# A nanobody against a BlaI/MecI/CopY family regulator

An aspartate near the end of a helix was the most distinctive residue of this site, with an isoleucine on one side of it and a lysine on the other. It belonged to our target, a BlaI/MecI/CopY family transcriptional regulator from Lactobacillales.

Target sequence: MSAEESTKKAQDILSLYNILKEKVIPNLNSVSGIQFLDFIFSAPIFKAEQVSENLKISKRTTYTLLNKLIDKGYLSTDNAQRNKTYYCPQLLSIVQ

The starting binder was a nanobody of 121 residues: QVQLVESGGGLVQAGGSLRLSCAASGFTSNDYTGHWYRQAPGKEREWVAAISSDGGTTHYADSVKGRFTISRDNAKNTVYLQMNSLKPEDTAVYYCNVQKSESEEYTYSYWGQGTQVTVSA

Computed backbone of the complex, before any changes:
């Protein structure tokens, strides 16, 4: 990966972060919103357990948060019935 | 039995247009998000576009922004991808994916079989 590609990826990541901060955070419970956004960008492929542990919120609150973002198209999940993997398609499209 | 069937793929010259359809059957409602992915030979599957369940929010990969438009017709349970200004680099199998939350803990993810898009120079 060239220095030009790395710079563009970094710029695209920052741009996405700011868009999500402006459009996603107002729709979330206040304190958890920033922590969740920071978590996604540090771990763009994750499990619900990681969210609940990292943000120190209940499983119920975690699933409510994840489902809101899935319904808006910001997150996707795999076909697994249990222990699902979640990811942000826009973020992955930048870093891949 | 949920089924997704993509259609509308084919061979087209660069600069041309195609409209892909993803007909969803087996759903009792249309409260699902729609996604399009694509995979070129020898490459990893990549995300292209997403649309919220009510159609009010759309998202695009930078490589297709301004050229592709995702839409949906909830009366037909169909998600569309309008592809304009096609380039040879858009050549891939295009896959429809839908996500549906059934409860707080259960979200289902469904995939279609794919439709081939080939863009000649």

Every structure and outcome here was computed, and none was tested at the bench. Numbering runs sequentially along each chain, without an antibody scheme.

That aspartate was the target's Asp71. The nanobody's CDR1 and CDR2 gathered around it and Lys72, while CDR3 stretched across the helix at Asn67 and Ile70 and the loop from Ser76 to Asn79. Each design was made from the current lead, at first the starting nanobody, and compared with it. Substituted residues always belong to the nanobody.

## Asparagine in place of Ser52, leucine in place of Tyr108

Ser52, in CDR2, rested against the target's Lys72, while Tyr108, in CDR3, had no lasting partner. With asparagine and leucine there, the design ranked worse. It gave no reliable binding pose, so we could neither read new contacts nor divide the blame.

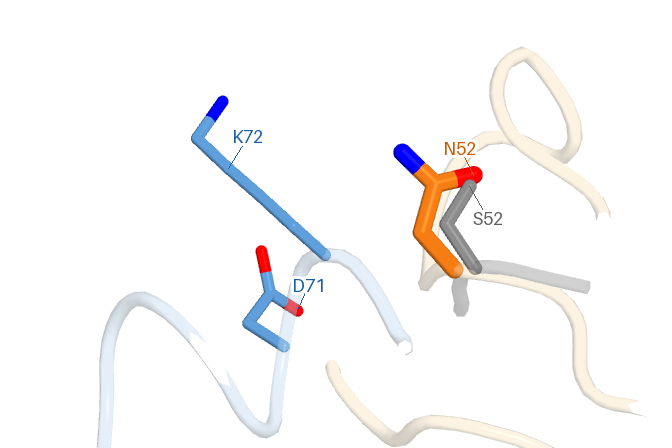
Asparagine in place of Ser52 near target Asp71 and Lys72, with the old side chain gray, the new one orange and target residues blue. In every panel, a dashed line is a polar contact in that particular model; the text follows the consensus of the predictions, so the two can differ.

## Aspartate in place of Thr33, arginine in place of Tyr108

Thr33, in CDR1, leaned on the target's Asp71. Putting aspartate there, with arginine at the unengaged position 108, was computed to be strongly unfavorable. The pose was uncertain, but a carboxylate facing another carboxylate could well have been repelled.

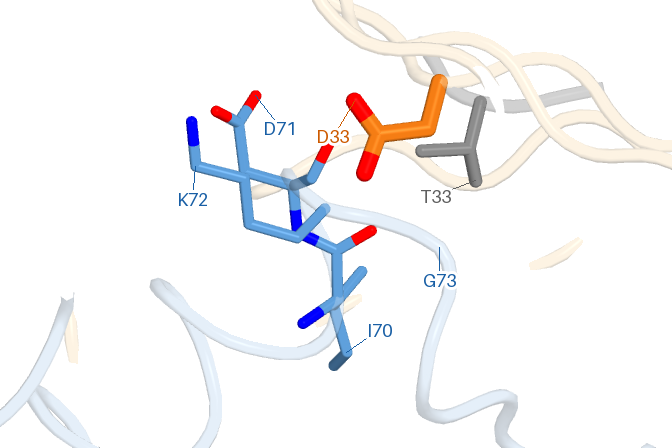
Aspartate in place of Thr33, with target Ile70, Asp71, Lys72 and Gly73.

## Alanine in place of Ser53

Ser53, in CDR2, only grazed the target's Asp71, and alanine removed just its hydroxyl. The design underperformed in silico and had no dependable pose. A hydroxyl can donate a hydrogen bond to a carboxylate, so this one may have mattered more than its light contact suggested.

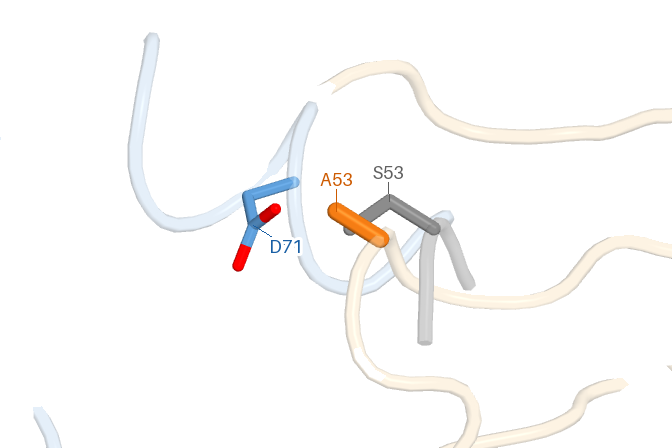
Alanine in place of Ser53, beside target Asp71.

## Phenylalanine in place of Gln99, methionine in place of Glu105

Both substitutions made CDR3 more hydrophobic. Gln99 had lain against the target's Ser76 and hydrogen-bonded to the backbone of Thr77, and Glu105 had touched the target's Tyr63. The pair came out far behind in the prediction, without a settled pose. Phenylalanine cannot make glutamine's side-chain hydrogen bonds, which was one possible cost.

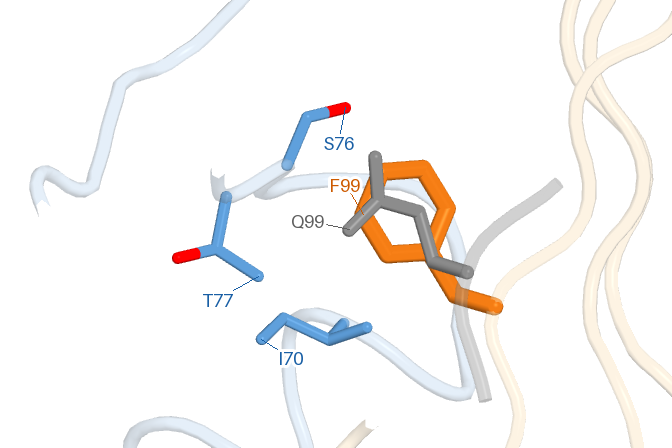
Phenylalanine in place of Gln99, with target Ile70, Ser76 and Thr77.

## Glutamine in place of Ser52

Here the serine next to the target's Lys72 became glutamine, with nothing else changed. That was predicted to impair binding. No trustworthy pose emerged, though the result suggested limited room for a longer side chain, even a polar one.

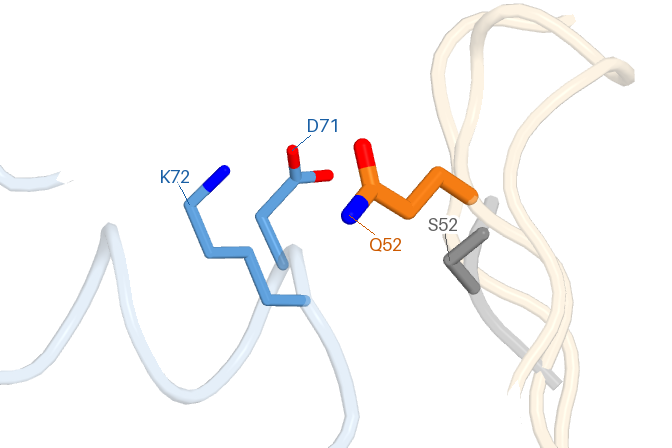
Glutamine in place of Ser52, near target Asp71 and Lys72.

## Tyrosine in place of Thr33, arginine in place of Ser52

Tyrosine and arginine replaced the two small residues that met the target's Asp71 and Lys72. The design ranked far worse and could not be placed with confidence. Added bulk may have crowded the end of the helix, and arginine would have brought positive charge close to a lysine.

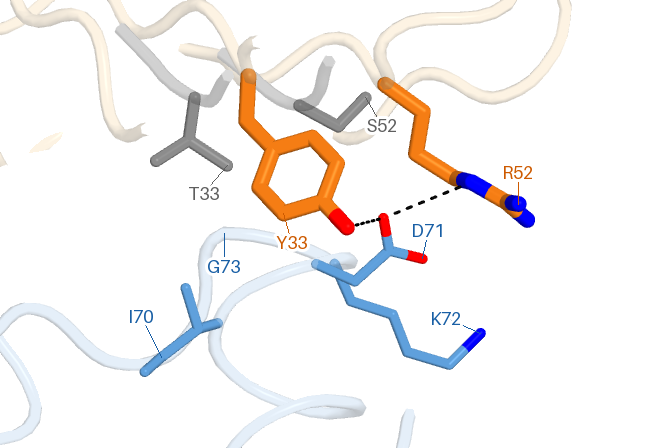
Tyrosine in place of Thr33 and arginine in place of Ser52, with target residues Ile70 through Gly73.

## Methionine in place of Tyr108, phenylalanine in place of Tyr110

Of these CDR3 tyrosines, Tyr108 had no regular contact and Tyr110 just brushed the target's Asn79. Methionine and phenylalanine in their places were computed to be unfavorable. The pose was unresolved, and such sparse original contacts did not explain the loss.

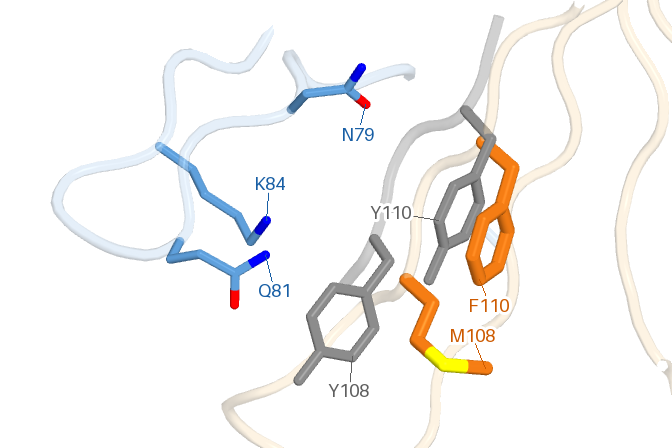
Methionine in place of Tyr108 and phenylalanine in place of Tyr110, with target Asn79, Gln81 and Lys84.

## Alanine in place of Ser53, threonine in place of Ser101

Alanine again replaced the serine at the edge of the target's Asp71, now with threonine at CDR3's Ser101, which hydrogen-bonded to the target's Asn67. This design came out behind in the prediction, with no reliable pose. Alanine had done so alone, so we learned little about threonine.

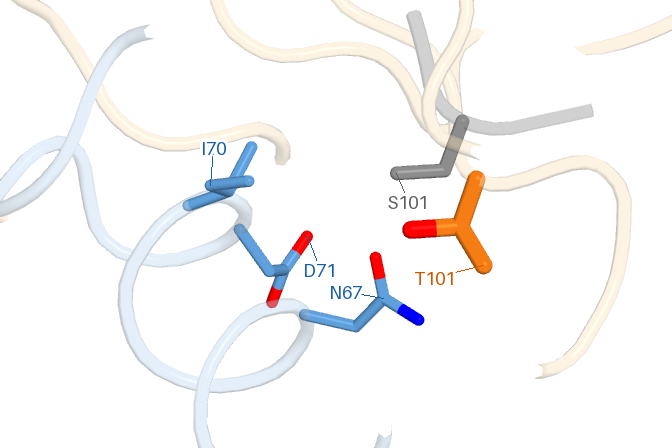
Threonine in place of Ser101, with target Asn67, Ile70 and Asp71.

## Tyrosine in place of Ser53, histidine in place of Tyr106

Ser53, with its faint contact to the target's Asp71, became tyrosine, and Tyr106, a CDR3 residue without a stable partner, became histidine. The combination underperformed in silico, and its placement was uncertain. Tyrosine carries its hydroxyl much farther out, so it may have been a poor stand-in for serine.

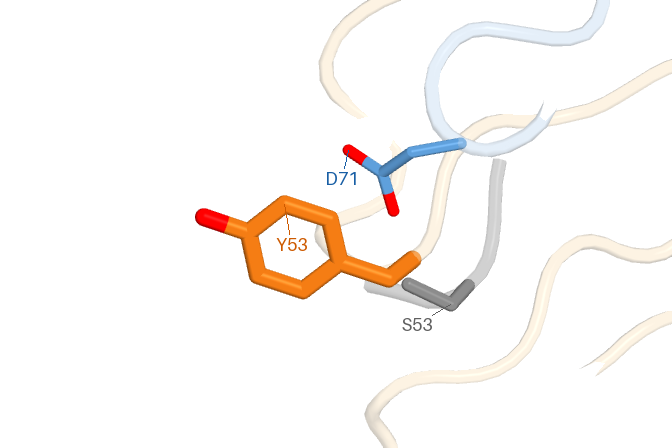
Tyrosine in place of Ser53, beside target Asp71.

## Asparagine in place of Ser109

Ser109, in CDR3, hydrogen-bonded to the backbone of the target's Thr77 and lay against Thr77 and Asn79. Asparagine here was predicted to improve binding, and this design became the current lead.

Asn109 bonded to the backbone of both Thr77 and Asp78 while staying against Asn79. Its longer amide, which can donate and accept hydrogen bonds, probably suited the exposed backbone of this loop. Elsewhere, the nanobody's Thr33 traded its packing against the target's Asp71 for hydrogen bonds to the backbone of Ile70 and Asp71, and its Tyr106 met the target's Gln81.

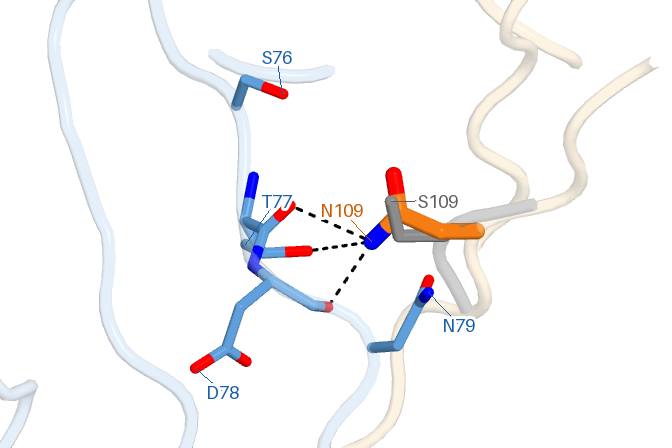
Asparagine in place of Ser109, with target Ser76, Thr77, Asp78 and Asn79.

## Lysine in place of Thr33, serine in place of Tyr108

On the lead carrying Asn109, lysine replaced the threonine bonded to the backbone of target Ile70 and Asp71, and serine replaced the unpartnered Tyr108. The design fell far behind in the prediction, leaving no credible pose. Lysine's charge complemented the aspartate, but its length may have been unsuited to so close an approach.

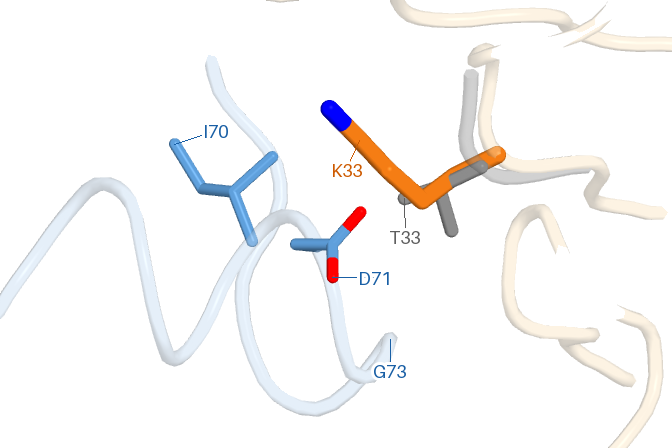
Lysine in place of Thr33, with target Ile70, Asp71 and Gly73.

## Aspartate in place of Thr107, leucine in place of Tyr108

Thr107, in CDR3, hydrogen-bonded through its backbone to the target's Lys84, and Tyr108 still had no steady partner. Aspartate and leucine at these positions were predicted to impair binding severely. We had no firm pose, but Thr107 had originally touched the target's Ile70, an unwelcoming neighbor for a charge.

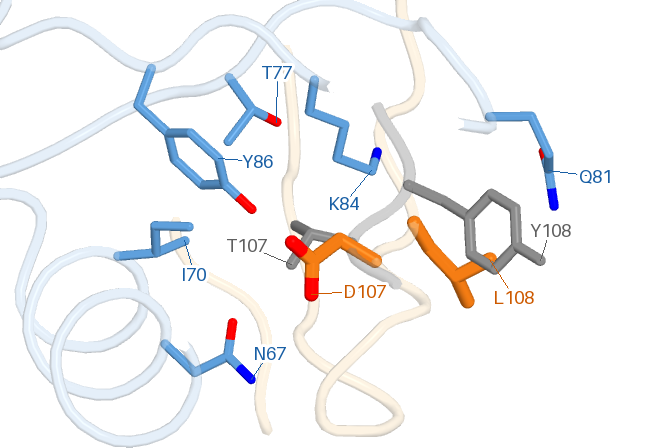
Aspartate in place of Thr107 and leucine in place of Tyr108, with target Asn67, Ile70, Thr77, Gln81, Lys84 and Tyr86.

## Asparagine in place of Ser52

Asparagine returned, this time alone, at the serine touching the target's Lys72. It ranked worse than the current lead. Asn52 kept the lysine contact, but the nanobody's Ser53 lost a hydrogen bond it had formed with the target's Asp71, and Tyr106 parted from the target's Gln81. Even modest extra bulk may have nudged CDR2 out of position.

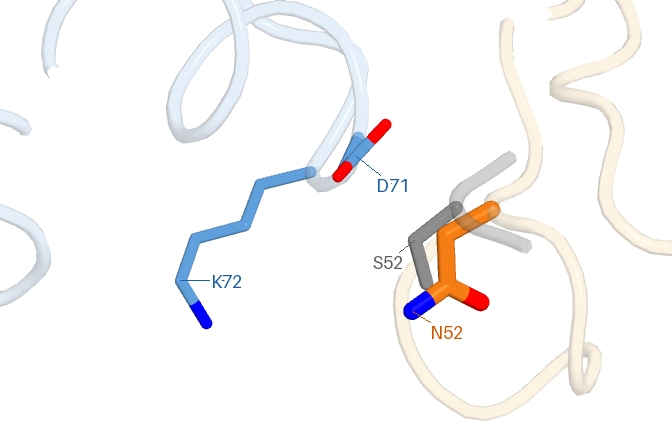
Asparagine in place of Ser52, near target Asp71 and Lys72.

## Histidine in place of Ala50, tryptophan in place of His59

In CDR2, Ala50 skimmed the target's Gly73, while His59 bonded to the backbone of Lys72 and lay over Gly73 and Tyr74. Enlarging them to histidine and tryptophan was computed to be highly unfavorable, and no convincing pose remained. A glycine lets a partner come close, and larger rings may have prevented that.

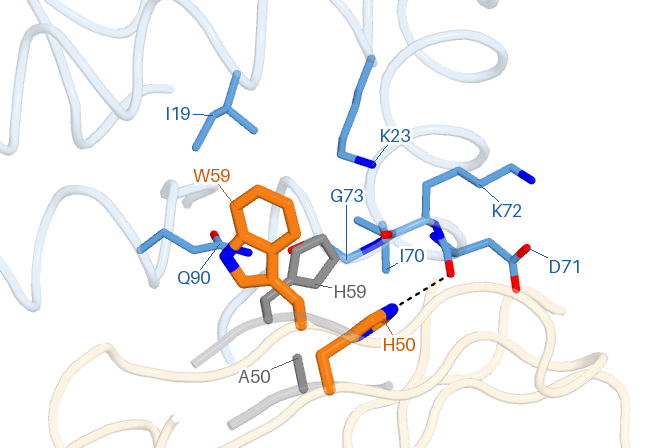
Histidine in place of Ala50 and tryptophan in place of His59, with target Ile19, Lys23, Ile70 through Gly73, and Gln90.

## Tryptophan in place of Ser52, tyrosine in place of His59

Tryptophan and tyrosine replaced two residues that shared the target's Lys72, the serine by contact and the histidine by a hydrogen bond to its backbone. This design underperformed badly in silico. Without a reliable pose, we could only suspect crowding at position 52, loss of histidine's bonding geometry, or both.

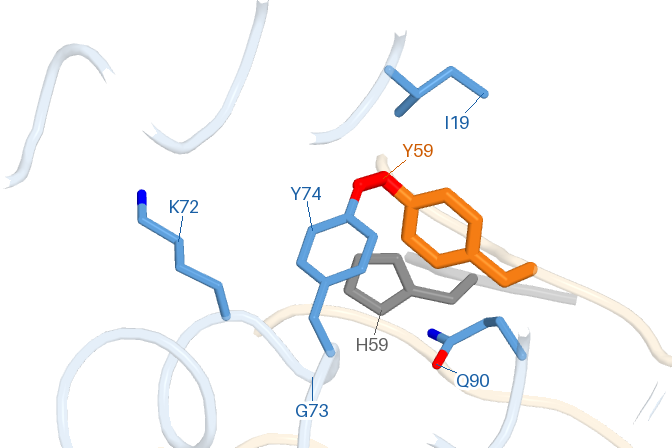
Tyrosine in place of His59, with target Ile19, Lys72, Gly73, Tyr74 and Gln90.

## Serine in place of Thr33, tyrosine in place of Asp54

Thr33, bonded to the backbone of target Ile70 and Asp71, became serine, and CDR2's Asp54, in marginal contact with the target's Lys72, became tyrosine. The design came out far ahead in the prediction, and both substitutions passed into the current lead.

Ser33 kept the bond to Ile70 and rested against Asp71, whereas Tyr54 found no lasting partner. The nanobody's His35 and Ala50 settled against the target's Gly73, and His35 bonded to Ser76. Hydrogen bonds were lost too, from nanobody Tyr37, Ser53 and Gln99 to target Tyr87, Asp71 and Ser76, respectively. Dropping a methyl may have allowed a closer fit, or removing a negative charge near Asp71 may have helped. Neither substitution was tried alone.

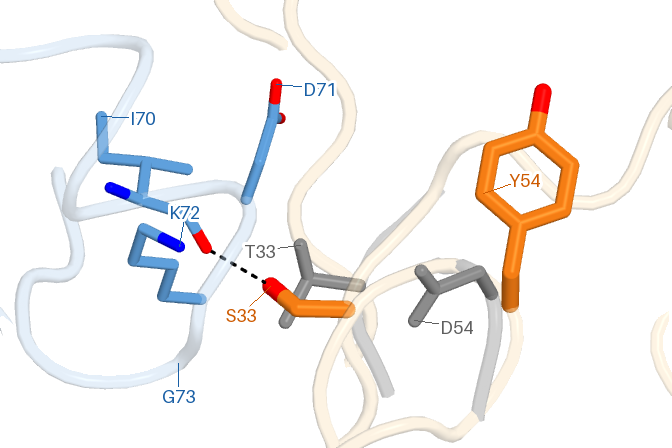
Serine in place of Thr33 and tyrosine in place of Asp54, with target residues Ile70 through Gly73.

## Aspartate in place of Ser33, tryptophan in place of Tyr108

Aspartate replaced the new Ser33, which met the target's Ile70 backbone and Asp71, and tryptophan replaced the unengaged Tyr108. The pair ranked far worse, with no secure pose. Repulsion from Asp71 was again plausible, although both designs with aspartate here had also changed position 108.

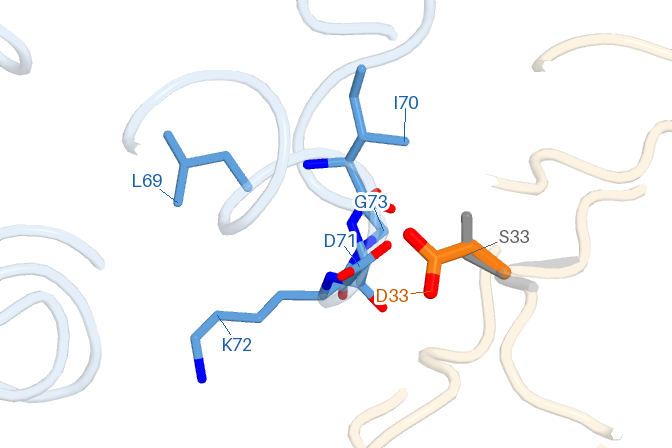
Aspartate in place of Ser33, laid onto the earlier design's pose, with target residues Leu69 through Gly73.

## Asparagine in place of Asp31, aspartate in place of Thr107

Asp31, in CDR1, lay at the fringe of the target's Asp71. Thr107 now bonded to the target's Asn67 and Lys84 and touched Ile70 and Thr77. With asparagine and aspartate, respectively, the design greatly underperformed in silico and lacked a dependable pose. Aspartate at 107 had now accompanied two large losses with different partners, suggesting a penalty for charge against Ile70.

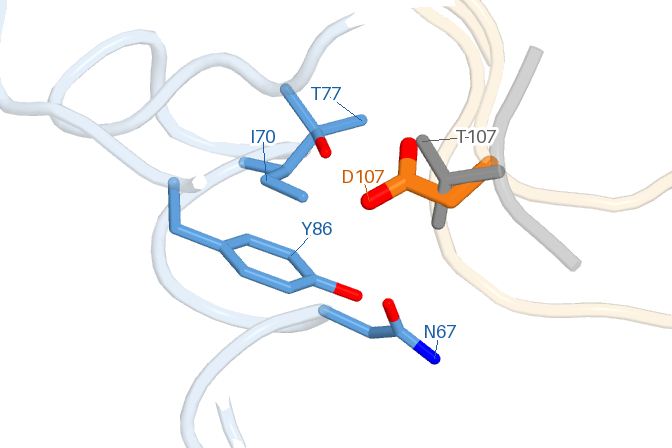
Aspartate in place of Thr107, laid onto the earlier design's pose, with target Asn67, Ile70, Thr77 and Tyr86.

## Valine in place of Ser101, valine in place of Thr107

In the current lead, Ser101 touched the target's Asn67 and bonded to Asp71, while Thr107 bonded to Asn67 and Lys84 and lay against Ile70 and Thr77. Valine at both positions outperformed that lead in silico, and both were kept.

Val101 rested against Asn67 and Ile70. Val107, shaped much like threonine, retained the Ile70 and Thr77 contacts and its backbone bond to Lys84. The nanobody's Gln99 also reached Ile70. Hydrophobic cover around the isoleucine probably outweighed the lost hydroxyl bonds, though neither valine could be credited separately.

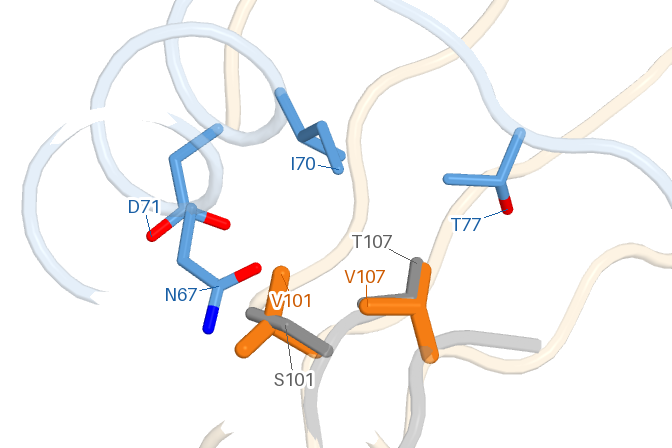
Valine in place of Ser101 and of Thr107, with target Asn67, Ile70, Asp71 and Thr77.

## What this target wants from a binder

That design was the best overall. It carried Ser33, Tyr54, Val101, Val107 and Asn109, had a confidently predicted interface, and ranked far better than the start.

Final sequence: QVQLVESGGGLVQAGGSLRLSCAASGFTSNDYSGHWYRQAPGKEREWVAAISSYGGTTHYADSVKGRFTISRDNAKNTVYLQMNSLKPEDTAVYYCNVQKVESEEYVYNYWGQGTQVTVSA

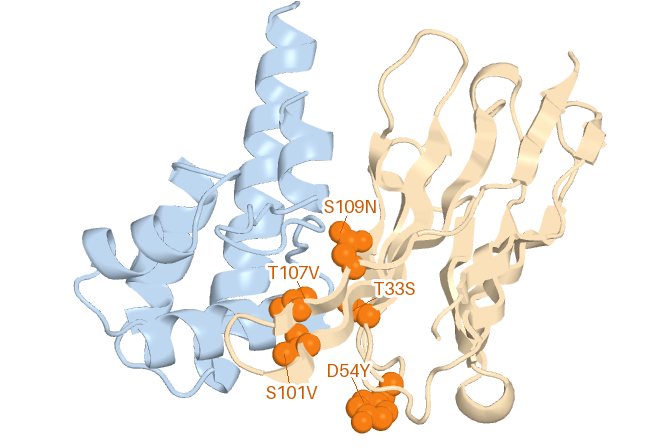
The whole final complex, with the target pale blue, the nanobody pale orange and side chains that differ from the start as orange spheres.

Around the target's Asp71 and Lys72, the predictions favored small hydroxyl side chains at nanobody positions 33, 52 and 53. In the final model, Ser53 hydrogen-bonded to both the side chain and backbone of Asp71. Over the target's Gly73, they favored keeping Ala50 and His59, with His35 alongside.

At the target's Ile70, they favored compact hydrophobic residues, the paired valines at 101 and 107. Along the target loop from Thr77 to Asn79, they favored amides that bond to backbone: Gln99 was retained, and Asn109 was the only gain traced to a single substitution.

The nanobody's framework contributed contacts that were never varied, with Trp47 against the target's Pro89 and Gln90, and Asp62 in a salt bridge to Lys8 despite the nearby like charge of Asp12.

The predictions argued against bulk or charge at position 33, anything larger than serine at 52, larger rings at 50 and 59, and aspartate at 107, though much of that evidence came from paired substitutions. They also favored leaving Tyr108 alone: it had no steady contact and was never changed by itself, yet every design that replaced it ranked worse.